# Fitting a helical minibinder to a bacterial cupin domain

A phenylalanine on a loop of the target, a bacterial cupin type-2 domain-containing protein, offers an aromatic surface amid a site rich in charged residues. A 67-residue minibinder lies across it.

Target sequence: MKKVNYRDIRPFPVDRPDASGVAARLLISRADGAPNFSMRMFELEPGGYTPRHSHPYEHLVFVLEGEGEVLLGGAFRPLAPGDAVFVPPDGEHQFRNTGGGTLRFLCLVPNASAVSDPLK

Starting binder: QNQNDKNLSPETLEKLEKLLEMALKKMKEMMKKGEDGALKRLYEAALEFFYKQGADVLADQLEVFYQ

The two are predicted to dock like this:
Amino acid sequence: MKKVNYRDIRPFPVDRPDASGVAARLLISRADGAPNFSMRMFELEPGGYTPRHSHPYEHLVFVLEGEGEVLLGGAFRPLAPGDAVFVPPDGEHQFRNTGGGTLRFLCLVPNASAVSDPLK
Amino acid sequence: QNQNDKNLSPETLEKLEKLLEMALKKMKEMMKKGEDGALKRLYEAALEFFYKQGADVLADQLEVFYQ
Repeated sequence: MKKVNYRDIRPFPVDRPDASGVAARLLISRADGAPNFSMRMFELEPGGYTPRHSHPYEHLVFVLEGEGEVLLGGAFRPLAPGDAVFVPPDGEHQFRNTGGGTLRFLCLVPNASAVSDPLK
Repeated sequence: QNQNDKNLSPETLEKLEKLLEMALKKMKEMMKKGEDGALKRLYEAALEFFYKQGADVLADQLEVFYQ
């Protein structure tokens, strides 16, 4: 059983060549005994962006704070606090911070052990 | 309130954290070179290694990086 404030979880950088200014916090994950879903917080610095890519599983996203945009269906759509984003399996996506502060969003994904991955 | 792999000694955790850093650096170089097959094989091997060590938090960090 776990209750935590995201501010108390140390972020770690997601330092990839196709990303910039991205950090993540593992809020609730398989390490906590959650078998089916992981809940992550992503924090993008101003001008930051996640990789432009797709996965064989869905993402459920909720914007907590900041301004930005998300690539969906070949076009960037604005993001604001309170927005929810559904990225379907194989859906190409990218998140960008277009604001002057931190873009912070929650991201829920299924754990690999709980999902049949056709590419495995 | 740090999420650490609590069943590991501090000395063991420090060694595993350094190994994670090395694995991430190598994976980043493979991404730059477009070596997707080798990248996937390294990711899968590293993920299995960290789970076998009981380093589940580090394994989850590796997964976030790769995804």

All structures and outcomes here are predictions, with no measured affinities behind them.

That phenylalanine is target F12. The binder's third helix covers it and neighboring F42, while the first helix meets the target loop carrying D15, R16 and P17. Each candidate is built from the running best and compared with it. Replacements always refer to the binder.

## Candidate 1: K28Q, D60K

Binder K28, in helix 1, forms a salt bridge with target D15 and rests against P17. D60, in helix 3, contacts target L26 and hydrogen-bonds to S29 and the A31 backbone.

Predicted affinity is lower. Q28 bonds only to the D15 backbone, and K60 lies against L26 and S29 without hydrogen bonds. Either loss of polar pairing could be responsible.

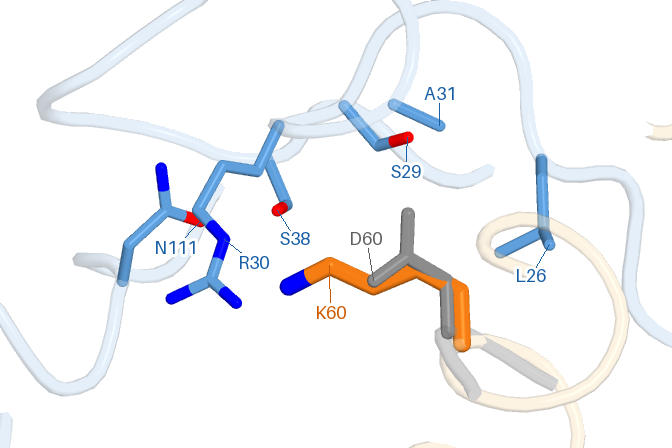
D60K near target L26, S29 and A31, with the old side chain gray, the new one orange and target residues blue. Here and below, any dashes link polar atoms that lie close in one sampled model; the discussion ignores those that don't recur across predictions.

## Candidate 2: K28E, K32L

Both helix 1 lysines touch target P17, and K28 also pairs with D15.

The candidate is inferior by the score. E28 and L32 both still reach P17, but the salt bridge is gone. Placing an acid near D15 is the likelier cost.

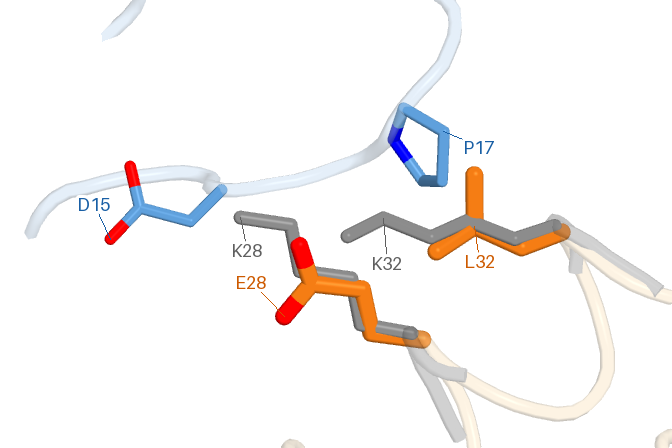
K28E and K32L beside target D15 and P17.

## Candidate 3: Y51D, V64A, Q67T

Binder Y51, in helix 2, leans on target R30, and V64, in helix 3, sits against F12, R40 and F42. Terminal Q67 hydrogen-bonds to target R40 and Y57, and through its backbone to H53 and H55.

Predicted affinity is far lower, and no reliable binding arrangement emerges. Shortening all these side chains may remove too much contact surface at once.

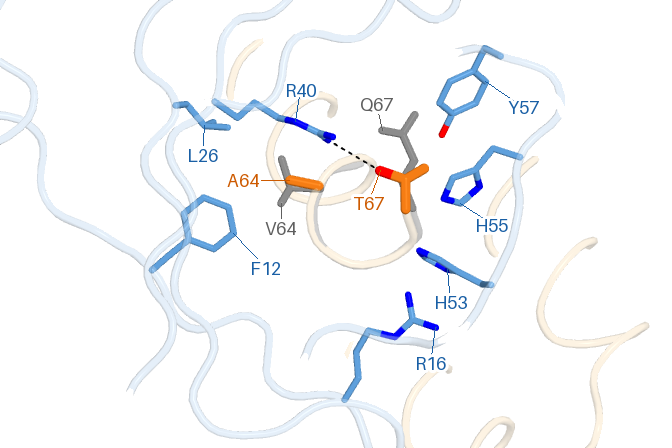
Q67T and V64A with target F12, R40, H53, H55 and Y57.

## Candidate 4: Q1H, V57T, E63P

Binder Q1 has no lasting target contact. In helix 3, V57 grazes target L26 and A31, and E63 forms a salt bridge with R40.

These replacements are predicted to destabilize the complex severely, leaving the binder's placement uncertain. Proline is the main suspect, since it removes the charge and lacks the backbone NH that a helix needs.

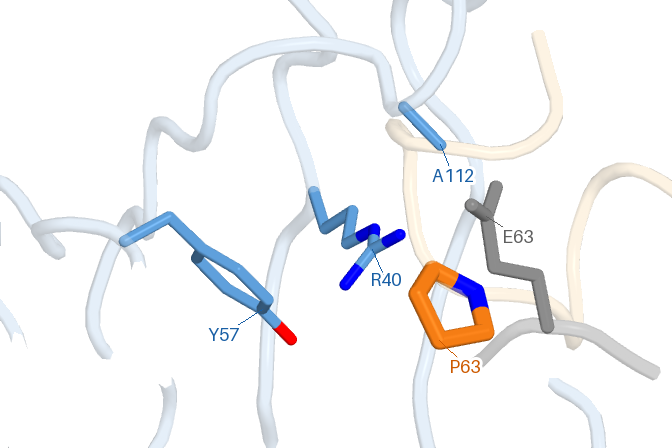
E63P, laid onto the earlier design's pose, near target R40, Y57 and A112.

## Candidate 5: D56G, Q67R

Binder D56, in helix 3, pairs with target R30 and touches A31. Q67 bonds to target R40, H53, H55 and Y57.

The pair is expected to enhance affinity and becomes the running best. R67 keeps the H55 and Y57 interactions and, in place of those with R40 and H53, bonds to the P110 backbone. G56 only brushes A31, and binder V64 loses contact with R40. Arginine's reach toward a backbone carbonyl may outweigh the lost salt bridge, though neither replacement is tested alone.

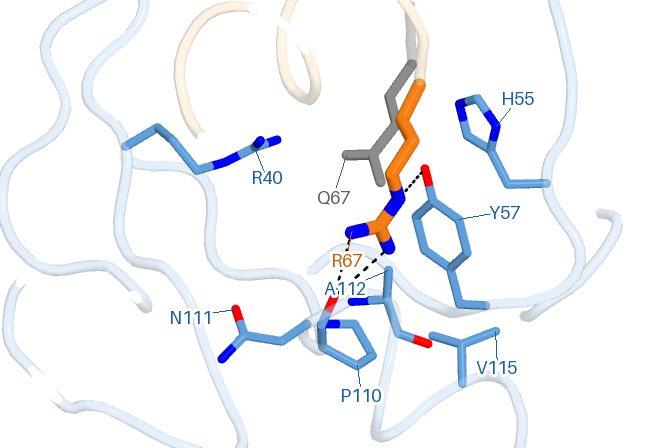
Q67R among target R40, H55, Y57 and P110.

## Candidate 6: K32R, Y66W

Binder K32 rests on target P17, and Y66, at the end of helix 3, bonds to R16 through its backbone.

By the score, this candidate is inferior. R32 and W66 preserve both interactions, and binder R67 even gains contact with target V109. The contacts do not explain the decline.

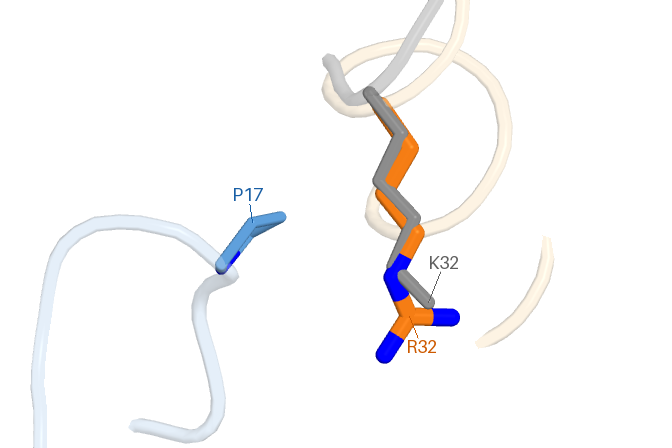
K32R beside target P17.

## Candidate 7: M31K, D60E

Binder M31, in helix 1, lies against target R16 and P17. D60 touches L26 and bonds to S29 and the A31 backbone.

Predicted affinity is lower. E60 bonds to S29 and the R30 and A31 backbone, but leaves L26. The binder shifts, with K31 close to target R16 and R67 close to target R40. Repulsion between these positive charges is a plausible cause.

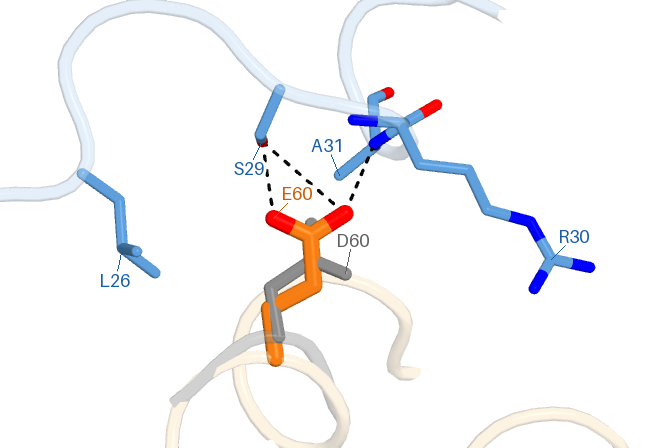
D60E with target L26, S29, R30 and A31.

## Candidate 8: K28M, E63Q

Binder K28 contacts target D15 and P17. In the running best, E63 no longer pairs with R40 and only skims A112.

Removing these charges is expected to reduce affinity. M28 still covers D15 and P17, Q63 finds no stable partner, and the binder moves. Every replacement of K28 so far has lost the salt bridge and scored lower, suggesting that the charge matters, although each came with another change.

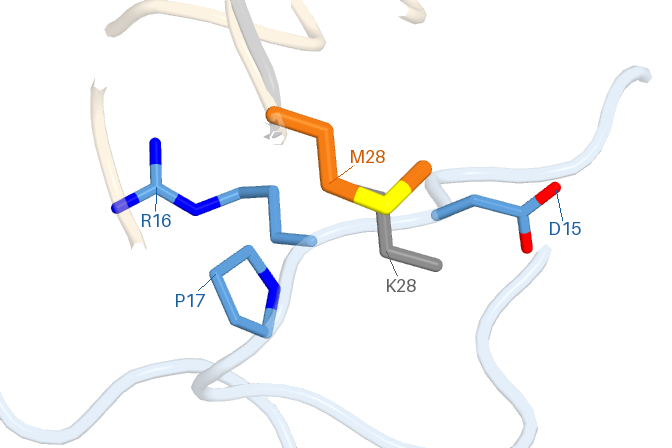
K28M against target D15, R16 and P17.

## Candidate 9: D60N, F65H, R67H

Binder D60 bonds to target S29 and A31. F65, in helix 3, lies on D15 and R16, while R67 engages H55, Y57 and P110.

The candidate is far inferior by the score. N60 keeps the S29 bond. H65 turns toward F12, P13 and V14, retaining its backbone bond to R16. H67 holds only the backbone bond to H55, and binder Y51 leaves R30. The loss of arginine's side-chain interactions probably contributes.

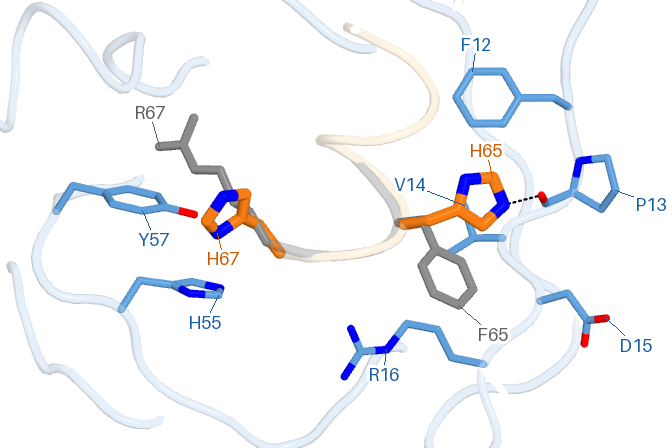
R67H and F65H with target F12, P13, V14, R16, H55 and Y57.

## Candidate 10: Q61M, V64I

Both helix 3 residues touch target F12, and V64 also meets F42.

Predicted affinity is essentially unchanged, so the running best stays. M61 remains on F12, while I64 additionally reaches A24, L26 and R40. The patch seems to accept a slightly larger aliphatic side chain without rewarding it.

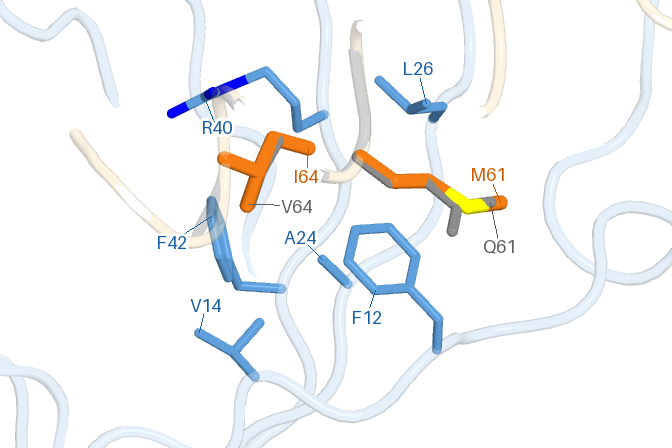
V64I and Q61M against target F12, A24, L26, R40 and F42.

## Candidate 11: V57L, D60F

Binder V57 sits at the edge of target L26 and A31, and D60 hydrogen-bonds to S29 and A31.

The replacements are predicted to destabilize the complex. L57 remains peripheral. F60 spreads over L26, S29, S38 and R40 without hydrogen bonds, and binder Y51 loses R30. Added surface apparently cannot substitute for a polar fit here.

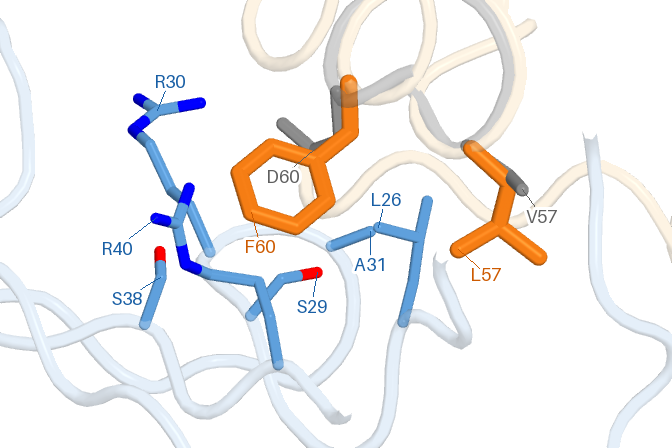
D60F and V57L near target L26, S29, A31, S38 and R40.

## Candidate 12: V57T, D60N

The same positions change: V57, marginally touching target L26 and A31, and D60, bonded to S29 and A31.

This candidate is about level by the score and is not carried forward. T57 stays marginal, while N60 touches L26 and keeps the S29 bond. A short hydrogen-bonding side chain thus seems sufficient at position 60, even uncharged. The result also points away from V57T and D60N as causes of the large declines in candidates 4 and 9.

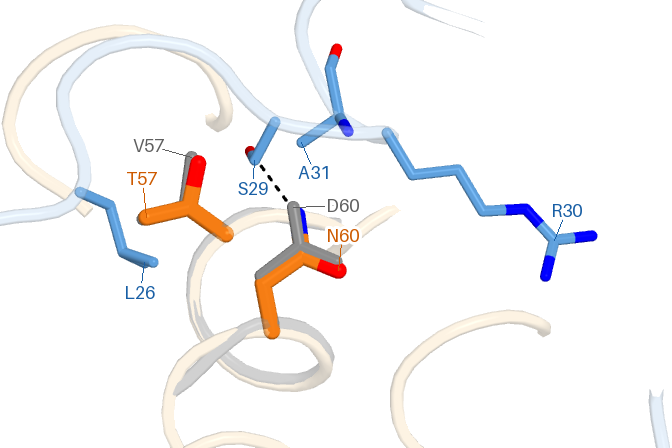
D60N and V57T near target L26, S29 and A31.

## Candidate 13: L20Y, L24V, F65I

Binder L20 and L24, in helix 1, have no persistent target contacts. F65 lies on target D15 and R16.

Predicted affinity is higher, making this the running best. I65 contacts F12 and retains the backbone bond to R16, V24 meets D15, and Y20 grazes F12. Binder D60 adds a bond to the R30 backbone, and Q61 reaches L26. The smaller side chains at 24 and 65 may let the helices seat better, but the gain belongs to the group.

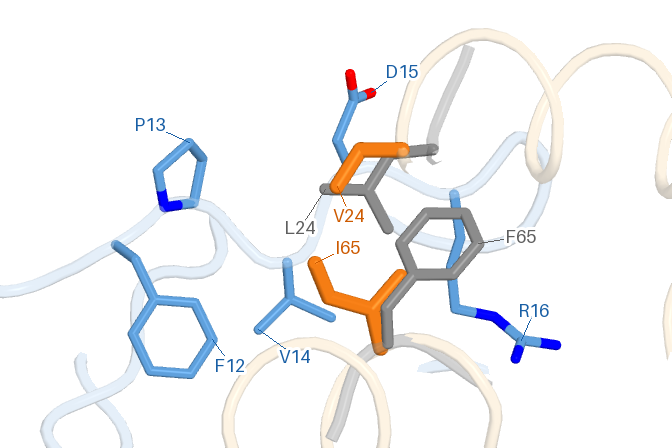
F65I and L24V beside target F12, D15 and R16.

## Candidate 14: N2Q, Q3E, K18R

Binder Q3, in the N-terminal loop, touches target I9. Neither N2 nor helix 1 residue K18 engages the target consistently.

No appreciable change in affinity is expected, and the running best stands. None of the new residues holds a contact, suggesting that the I9 interaction is dispensable.

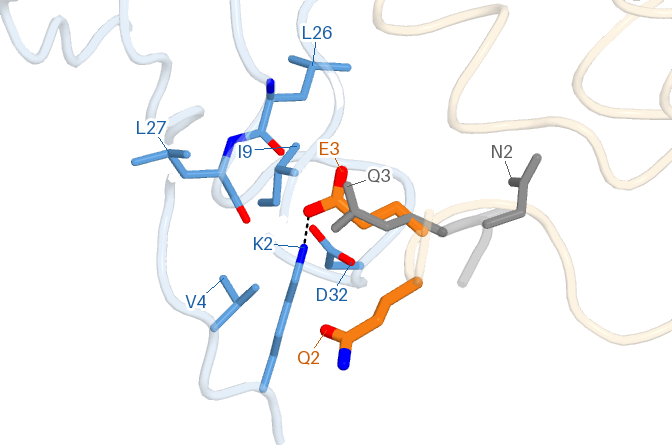
Q3E and N2Q near target K2, V4 and I9.

## Candidate 15: V64Y, R67M

Binder V64 sits against target F12 and F42, and R67 bonds to H55, Y57 and P110.

Predicted affinity is much lower. Y64 contacts F12, R40 and F42, but binder D60 loses its packing against L26 and S29. M67 touches H55 and bonds through its backbone to H53, abandoning Y57 and P110. Tyrosine may wedge the helix outward, and methionine cannot donate arginine's side-chain hydrogen bonds.

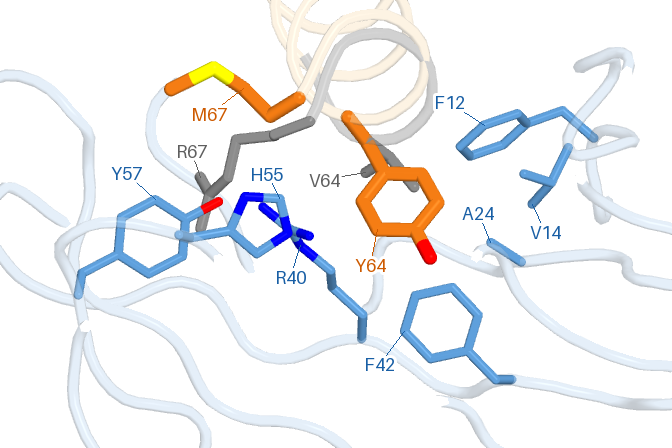
V64Y and R67M with target F12, R40, F42, H55 and Y57.

## Candidate 16: Q3K, E63Y

Binder Q3 touches target I9, and E63 now hydrogen-bonds to the A112 backbone.

The pair is expected to reduce affinity. K3 has no regular partner. Y63 lies on V109 and bonds to the P110 backbone, while binder R67 loses its bond to Y57. Although binder K28 gains contact with R16, the tyrosine may be intruding on the space R67 uses.

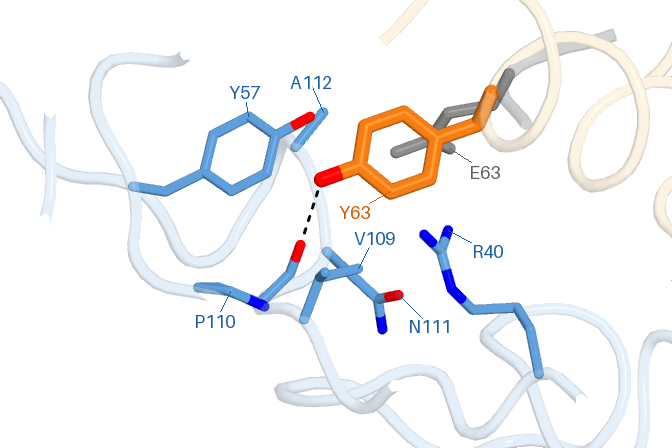
E63Y near target Y57, V109, P110 and A112.

## Candidate 17: K6P, F50L, G56P

Binder K6, in the N-terminal loop, and F50, in helix 2, make no sustained target contacts. G56 brushes target A31.

The predicted stability of the complex is about the same, so the running best remains. P56 settles against A31, while P6 and L50 stay out of the interface. Proline is probably tolerated at 56 because it sits early in helix 3, where a backbone NH is less needed.

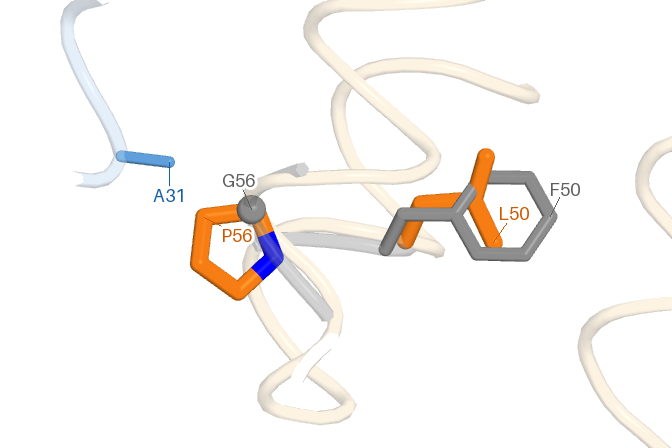
G56P and F50L, with target A31.

## Candidate 18: Q1N, L47A

Neither binder Q1, at the N-terminus, nor L47, in helix 2, has a lasting target contact.

The candidate is superior by the score and becomes the running best. N1 and A47 also stay out of the interface, but binder Y51 gains contact with target A31, and E63 with A112. The effect appears indirect, perhaps because alanine lets helix 2 settle differently.

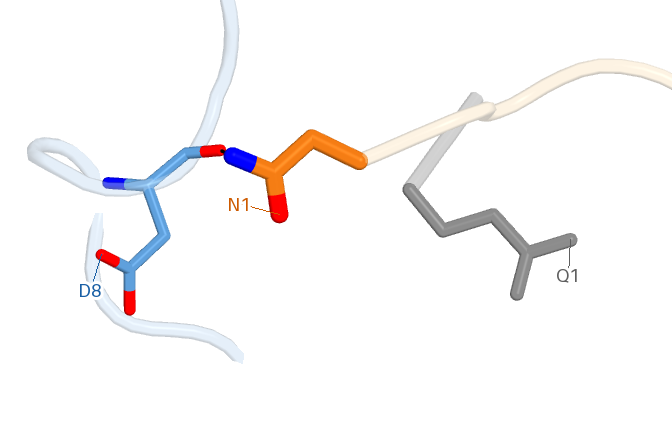
Q1N with target D8.

## The final design

Candidate 18 is the overall best and is far superior to the starting binder by the score, with a confidently predicted interface. It carries Q1N, L20Y, L24V, L47A, D56G, F65I and Q67R.

Final binder: NNQNDKNLSPETLEKLEKLYEMAVKKMKEMMKKGEDGALKRLYEAAAEFFYKQGAGVLADQLEVIYR

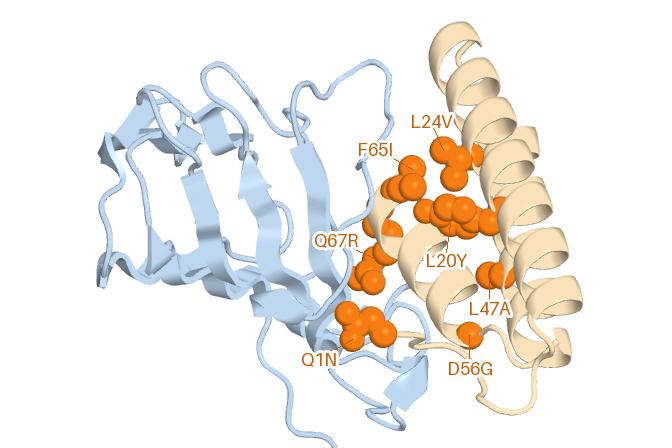
The final complex, with the target pale blue, the binder pale orange and side chains that differ from the start as orange spheres.

## What this target wants from a binder

The predictions favor modest aliphatic side chains over target F12 and F42: valine or isoleucine at binder position 64 and isoleucine at 65, flanked by Q61. The backbones of binder residues 65 and 66 hold target R16. Along that same loop, the favored arrangement has lysine at 28 pairing with D15, valine at 24 beside it, uncharged M31 against R16 and K32 on P17.

At binder position 60, the predictions favor a short polar residue, aspartate or asparagine, that bonds to target S29, with binder Y51 covering R30 and A31 nearby. At the C-terminus, they favor arginine at 67 reaching target Y57 and the P110 backbone, with E63 beside A112.

They disfavor removing the charge at 28, adding a positive charge at 31, long or bulky residues at 60, proline at 63, tyrosine at 63 or 64, and histidine, methionine or threonine at 67. Every candidate combines replacements, so these preferences for individual positions remain inferences.